Researcher: A phenylalanine on one of the target's helices sits beside a glutamate, with nanobody loops gathered around both. The target is a Sel1 repeat family protein from a Deltaproteobacteria bacterium, possibly just one domain of it.

Target sequence: MKARKDLINCLKKRDILNNNGIEDRVLIEYGSGFFEMELYNDAIDFFEKANYEDGLKSIKDLAIDAGDLFLYKRCCKALNIKEDKNELIKLAENAKEAGKLTFASQAYTELGDKEKAQALKTALTEDSEVVGQA

Starting nanobody, numbered sequentially along the chain: QVQLVEYGGGSVQAGGYLRLSCVASGSNFLRYVMGWYRQAPGKERELVASIYVFGIANYADSVKGRFTISRDNAKNTVYLQMNSLKPEDTAVYYCAARRRREDEFAYWGQGTQVTVSS

Modelled complex:
Amino acid sequence: MKARKDLINCLKKRDILNNNGIEDRVLIEYGSGFFEMELYNDAIDFFEKANYEDGLKSIKDLAIDAGDLFLYKRCCKALNIKEDKNELIKLAENAKEAGKLTFASQAYTELGDKEKAQALKTALTEDSEVVGQA
Amino acid sequence: QVQLVEYGGGSVQAGGYLRLSCVASGSNFLRYVMGWYRQAPGKERELVASIYVFGIANYADSVKGRFTISRDNAKNTVYLQMNSLKPEDTAVYYCAARRRREDEFAYWGQGTQVTVSS
Repeated sequence: MKARKDLINCLKKRDILNNNGIEDRVLIEYGSGFFEMELYNDAIDFFEKANYEDGLKSIKDLAIDAGDLFLYKRCCKALNIKEDKNELIKLAENAKEAGKLTFASQAYTELGDKEKAQALKTALTEDSEVVGQA
Repeated sequence: QVQLVEYGGGSVQAGGYLRLSCVASGSNFLRYVMGWYRQAPGKERELVASIYVFGIANYADSVKGRFTISRDNAKNTVYLQMNSLKPEDTAVYYCAARRRREDEFAYWGQGTQVTVSS
């Protein structure tokens, strides 16, 4: 079984995902191919249809590591689980370190940490005021 | 950058077995395709096996059916189970990694010697 390196077009992807006769193993192969191309949103579509939890959990781990709140939320929805406070804290810190300050602020807001959320909003305003210097 | 350290090399009689391991650190293991290469004296380094994040594996023809690559993503470790060893398998074995979108393996361990006696 090989990872699929060829990018399928949107129409072929749609046909595959709408075909309820396709084996979970084949869906996982397609999803794994998209995962290897770092096309994580496409990979989630296939992994969700196959109910492939290990694949979805792997993308969730990468989203936390990258501070990608959007991708994290997609994974939690696909897994049908609640967002975890400890994971959101780690994601927010990783997002801040990566310069994804909007994601970090949104994550702290969801956590109820108004002080950290406001500090990031203040930093965003100050960065906007100095952007022309760079 | 990812750091790779190999373990498990040694000497064994023909027909024997060894299990190599390679522990990765310093970067998220899920970003990498992992591989094992080997280099015998006077020969070019050759790919033995490679493995994608979710377990899809590729093998050199010379080792198919005898060697098995696997990875444990929770332990940041890749393995090479080598069965039915032959003198021709004698080489330095290297753990290697590449980013998933790159064509070339760019990160290498120091290598571990495997010696198979007749």

How do they meet?

Modeller: The residues you describe are the target's Phe35 and Glu36. The nanobody's CDR2 and CDR3 both touch them, while CDR1 lies along the target's Ser58, Asp61, Leu62 and Asp65. All structures and binding changes here are computed, from a model's assessment of each variant's interface, and none is measured.

Researcher: The first step combines the nanobody mutations Leu30Met and Arg98Ser. What happens?

Modeller: Predicted binding is sharply reduced. Leu30, in CDR1, rests against the target's Ser58, Asp61 and Leu62, while Arg98, in CDR3, has no consistent contact. The variant cannot be placed reliably, and either mutation could be responsible.

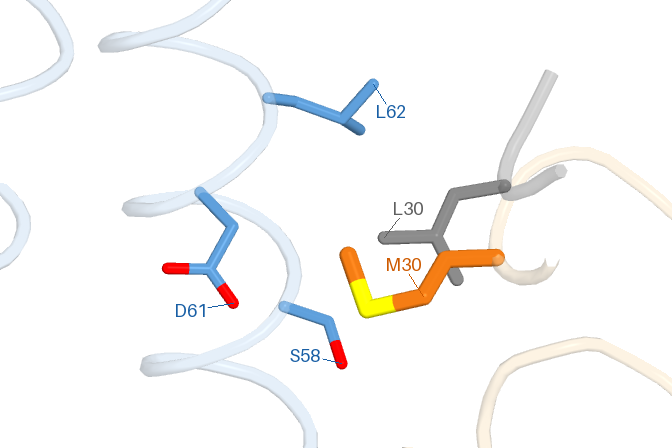
Leu30Met beside the target's Ser58, Asp61 and Leu62, with the old side chain gray, the new one orange and target residues blue. The close-ups each come from a single predicted structure, whose polar contacts are dashed; some don't hold up in repeat predictions, and the text doesn't count them.

Researcher: What about Val33Thr with Arg101Leu?

Modeller: The pair is expected to enhance affinity and becomes the current lead. In CDR1, Thr33 only grazes the target's Glu36, as valine does. In CDR3, Leu101 keeps arginine's contacts with the target's Met37 and Glu38. A nonpolar leucine plausibly suits the methionine, though the two mutations share the credit.

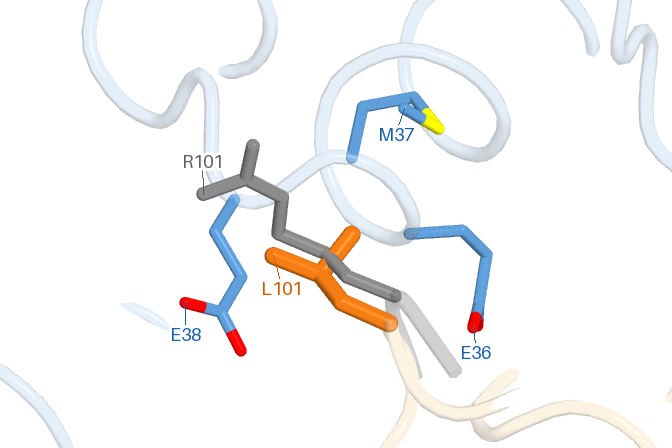
Arg101Leu near the target's Glu36, Met37 and Glu38.

Researcher: And Leu30Val?

Modeller: This is expected to be a much weaker binder than the current lead, with no dependable pose. Valine is also hydrophobic, but it is shorter and branches near the backbone, so it may not reach the target's Ser58, Asp61 and Leu62 as leucine does.

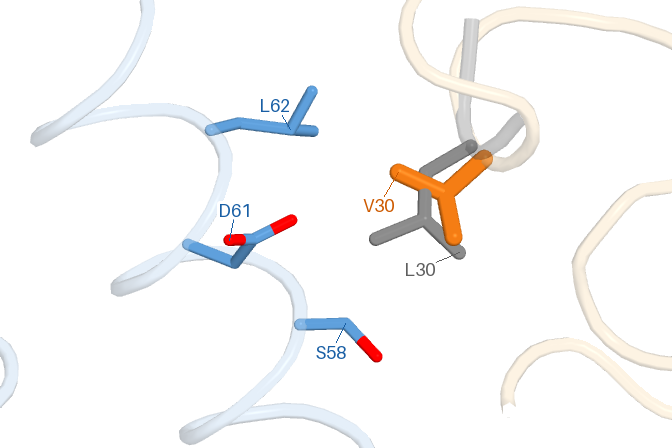
Leu30Val, overlaid on the earlier pose, with the target's Ser58, Asp61 and Leu62.

Researcher: In CDR2, how do Tyr52Gln and Val53Met fare together?

Modeller: They are predicted to diminish binding greatly. The nanobody's Tyr52 lies against the target's Ala3, Lys5 and Glu36. Its Val53 touches the target's Phe35 and makes a backbone hydrogen bond to Glu36. Losing a flat ring or lengthening a compact side chain could each spoil the fit, but the pose is too uncertain to say.

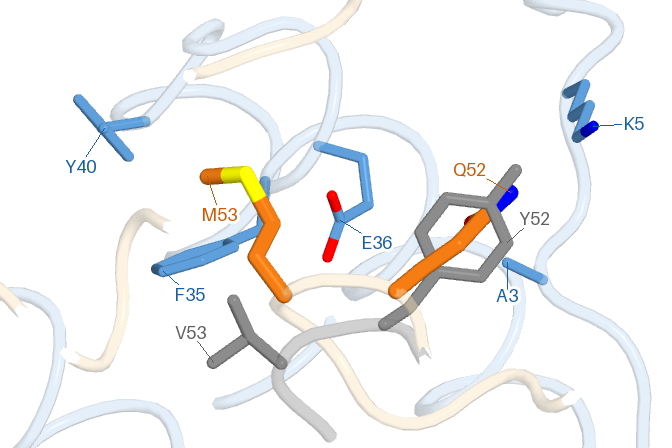
Tyr52Gln and Val53Met, overlaid on the earlier pose, with the target's Ala3, Lys5, Phe35, Glu36 and Tyr40.

Researcher: Then Val53Asp alone?

Modeller: It is expected to reduce affinity severely, and no reliable complex emerges. Aspartate would replace a nonpolar contact on the target's Phe35 with a negative charge close to Glu36, probably a poor match for both.

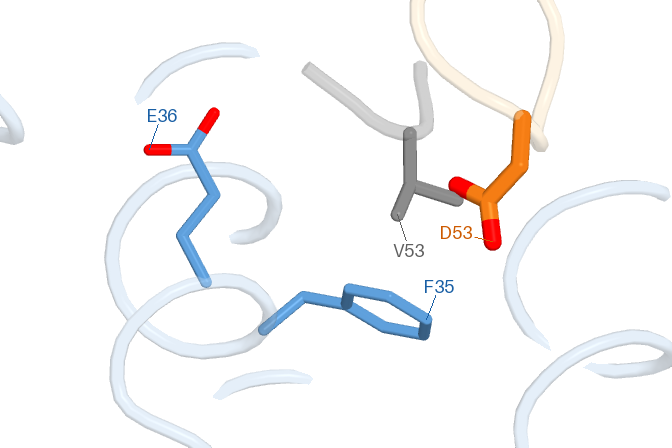
Val53Asp beside the target's Phe35 and Glu36.

Researcher: What does Thr33Asn do?

Modeller: Predicted binding is improved, and Asn33 joins the current lead. Where threonine merely brushes the target's Glu36, asparagine forms a hydrogen bond with it. The amide reaches a little farther and can donate to a carboxylate, which likely explains the gain.

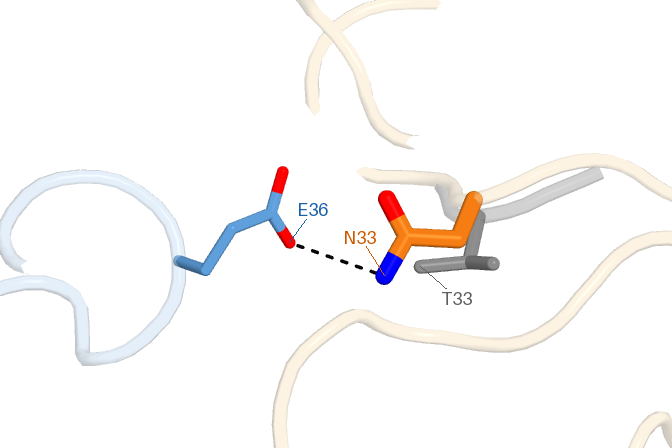
Thr33Asn next to the target's Glu36.

Researcher: The next step pairs Leu30Ser with Tyr52His.

Modeller: That variant is expected to be a far weaker binder. Serine gives up leucine's nonpolar bulk against the target's Leu62. Histidine is shorter than the nanobody's Tyr52, which in this lead touches the target's Ala3 and Glu36 and hydrogen-bonds to Lys5. The model finds no convincing arrangement, and the two effects cannot be separated.

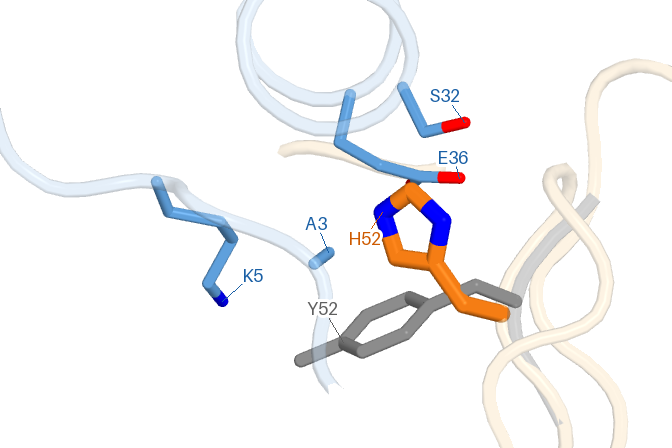
Tyr52His, overlaid on the earlier pose, with the target's Ala3, Lys5, Ser32 and Glu36.

Researcher: And Arg100His, in CDR3?

Modeller: Predicted binding is heavily reduced. Arg100 lies along the target's Phe35, Glu36 and Glu38, forms a salt bridge with Glu38, and hydrogen-bonds to Tyr40 and the backbone of Phe35. Histidine is shorter and mostly uncharged, so it presumably cannot span these partners. Its pose is unresolved.

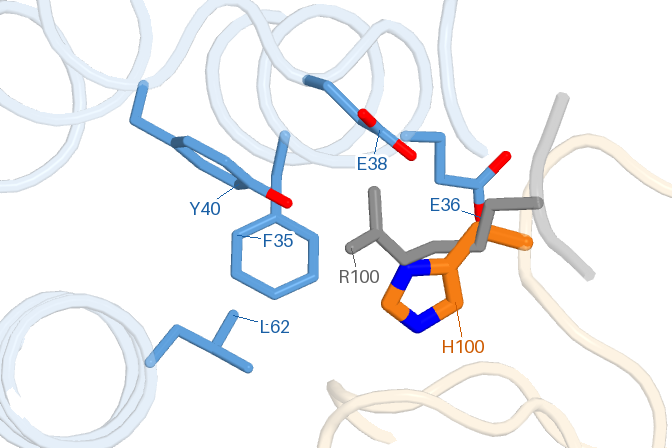
Arg100His among the target's Phe35, Glu36, Glu38, Tyr40 and Leu62.

Researcher: How about Leu101Asn?

Modeller: A large loss of affinity is expected. Leucine rests on the target's Met37 and Glu38, whereas asparagine leaves Met37 and only skims Glu38. The nanobody's Arg100 also loses its packing against Glu38, suggesting that leucine helps seat its neighbor.

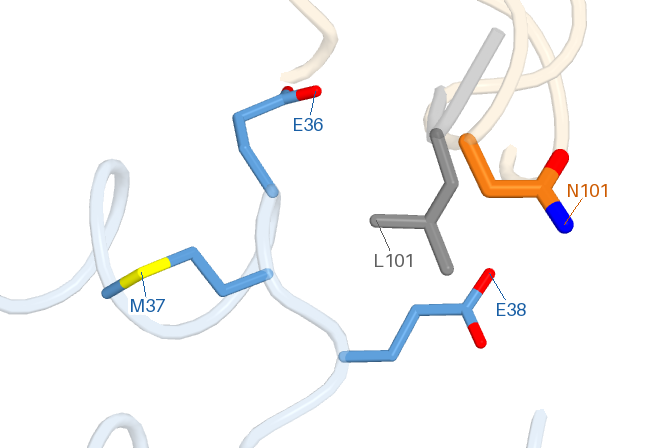
Leu101Asn near the target's Glu36, Met37 and Glu38.

Researcher: What is the prediction for Asn33Arg?

Modeller: It is predicted to diminish binding drastically. Asparagine's hydrogen bond to the target's Glu36 gives way to an uncertain pose. Arginine complements glutamate in charge, but may be too long for this spot.

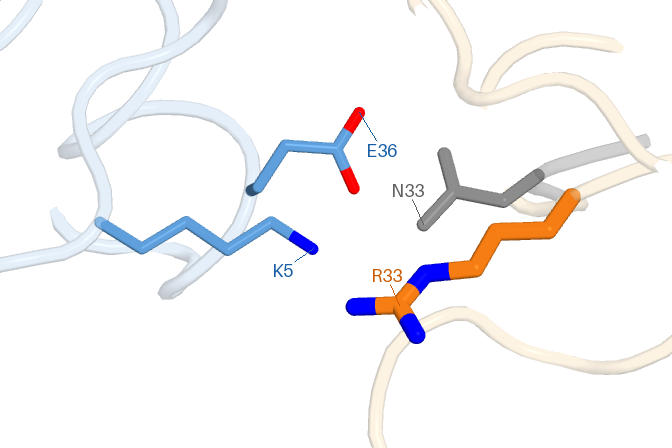
Asn33Arg with the target's Lys5 and Glu36.

Researcher: And Ile56Arg, in CDR2?

Modeller: This is expected to be a stronger binder, so Arg56 is carried into the current lead. Isoleucine touches Met1, Lys2 and Ala3 at the start of the target chain, while arginine makes no lasting contact. The contacts do not explain the gain.

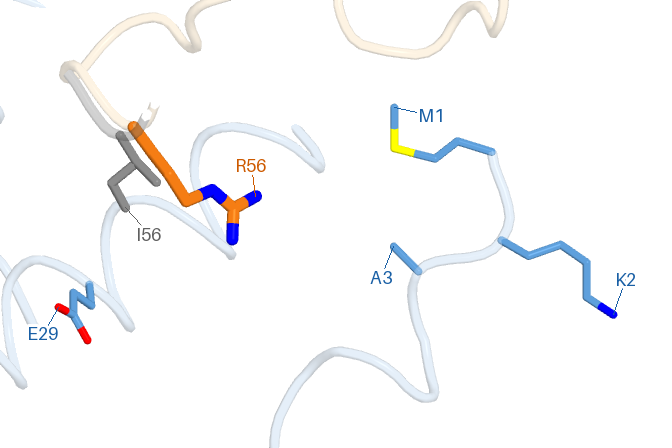
Ile56Arg with the target's Met1, Lys2, Ala3 and Glu29.

Researcher: What does Leu101Asn do with Arg56 in place?

Modeller: Predicted binding is again greatly reduced. This time asparagine stays against the target's Met37 but loses Glu38, and the nanobody's Arg100 loses its salt bridge to that glutamate. In both backgrounds, a small polar residue here seems to unsettle the adjacent arginine.

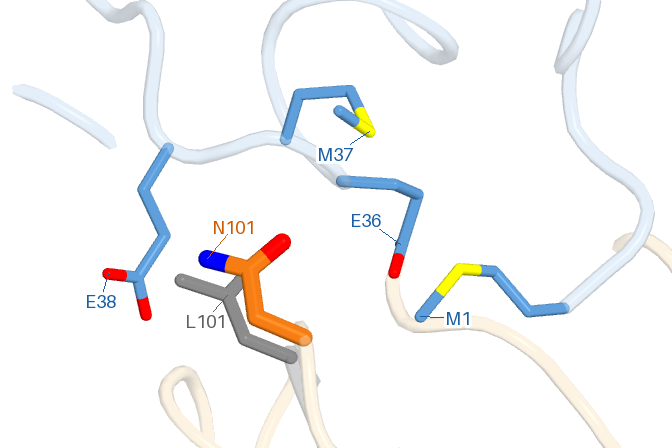
Leu101Asn with the target's Met1, Glu36, Met37 and Glu38.

Researcher: What about Arg100Gly?

Modeller: It is expected to reduce affinity steeply, and the complex is no longer well defined. Glycine has no side chain to offer the target's Phe35, Glu38 or Tyr40, and it may also loosen CDR3.

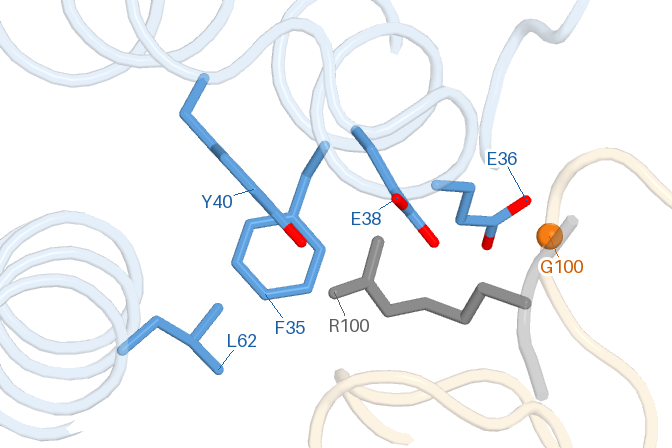
Arg100Gly among the target's Phe35, Glu36, Glu38, Tyr40 and Leu62.

Researcher: And Asn33Ser?

Modeller: A weaker binder is expected, though the drop is milder than with arginine here. The hydrogen bond to the target's Glu36 fades to a glancing contact, and the nanobody's Arg100 stops packing against Glu38. Like threonine, serine can donate a hydrogen bond but appears too short to make this one.

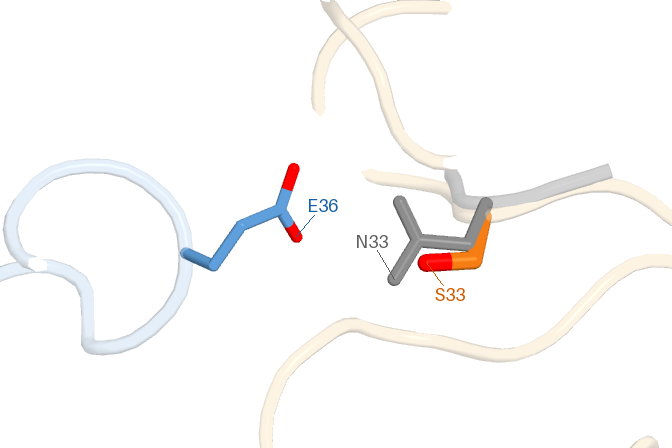
Asn33Ser next to the target's Glu36.

Researcher: How does Arg100Pro fare?

Modeller: Predicted binding is very much reduced, with no trustworthy placement. Proline cannot supply arginine's salt bridge to the target's Glu38 or its hydrogen bonds to Phe35 and Tyr40, and its ring may distort the loop.

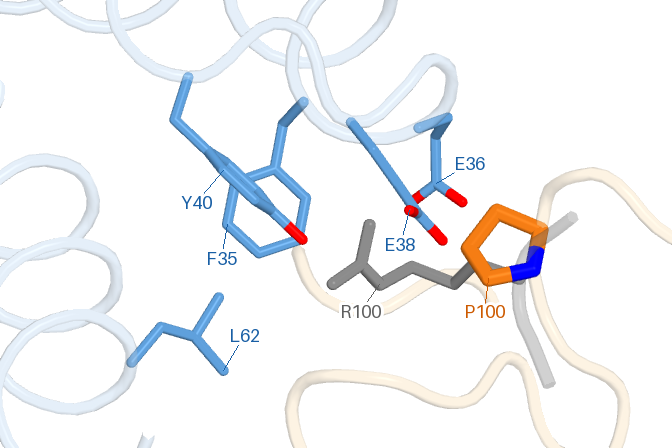
Arg100Pro among the target's Phe35, Glu36, Glu38, Tyr40 and Leu62.

Researcher: And Arg100Ser?

Modeller: It too is predicted to diminish binding strongly, leaving the pose in doubt. Serine is polar and has neither glycine's flexibility nor proline's rigidity. That points to the missing reach and charge toward the target's Glu38 and Tyr40 as the likely common cause.

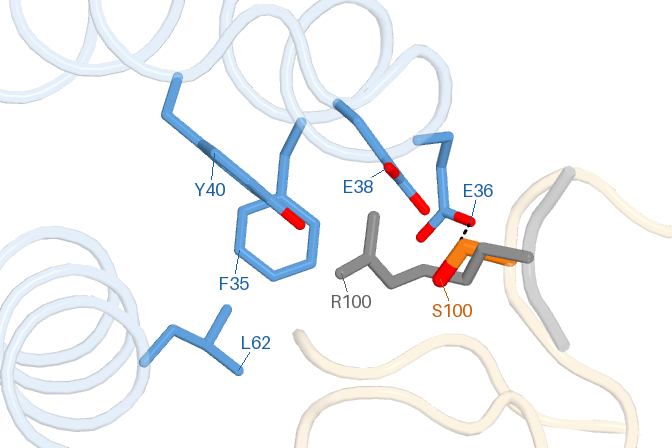
Arg100Ser among the target's Phe35, Glu36, Glu38, Tyr40 and Leu62.

Researcher: What about Asn33Asp together with Arg100Leu?

Modeller: The combination is expected to reduce affinity markedly. Aspartate trades the amide that bonds to the target's Glu36 for a like charge. Leucine might still cover the target's Phe35, but cannot make arginine's polar bonds. With no credible pose, the loss cannot be assigned to either alone.

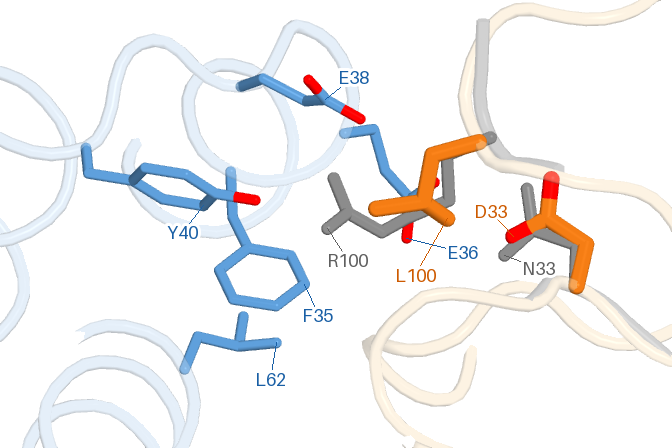
Arg100Leu and Asn33Asp, overlaid on the earlier pose, with the target's Phe35, Glu36, Glu38, Tyr40 and Leu62.

Researcher: Which design comes out best overall?

Modeller: The one carrying Val33Asn, Ile56Arg and Arg101Leu relative to the start. It is expected to be a much stronger binder than the starting nanobody, and its interface is modelled with confidence.

Final sequence: QVQLVEYGGGSVQAGGYLRLSCVASGSNFLRYNMGWYRQAPGKERELVASIYVFGRANYADSVKGRFTISRDNAKNTVYLQMNSLKPEDTAVYYCAARRRLEDEFAYWGQGTQVTVSS

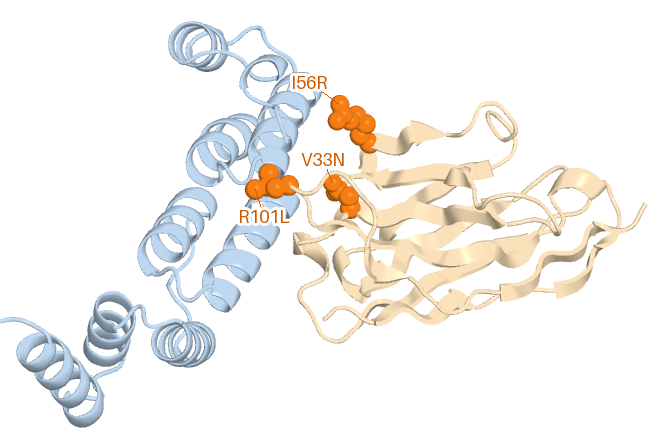
The final complex, with the target pale blue, the nanobody pale orange and the side chains that differ from the start as orange spheres.

Researcher: So what does this target want from a binder?

Modeller: The predictions favor a close fit around the target's Phe35, Glu36 and Glu38. On the nanobody, that means a long, positive Arg100 reaching Glu38 and Tyr40, a hydrophobic Leu101 on Met37, a compact nonpolar Val53 on Phe35, and a neutral amide at position 33 bonding to Glu36. Leucine is favored at position 30, against the target's Ser58 and Leu62. Position 56 favors arginine over isoleucine, without needing a direct contact.

The nanobody's Phe54 nestles among the target's Ser32, Phe35, Phe47, Tyr52, Gly55 and Ser58, and its Arg31 forms a salt bridge with Asp65. Neither is varied, and its own Tyr52 changes only in pairs, so the case for keeping these rests mainly on their contacts.

The predictions argue against replacing Arg100, shortening Leu30, putting a negative charge at position 53 or a small polar residue at 101, and using a side chain much longer or shorter than asparagine at 33.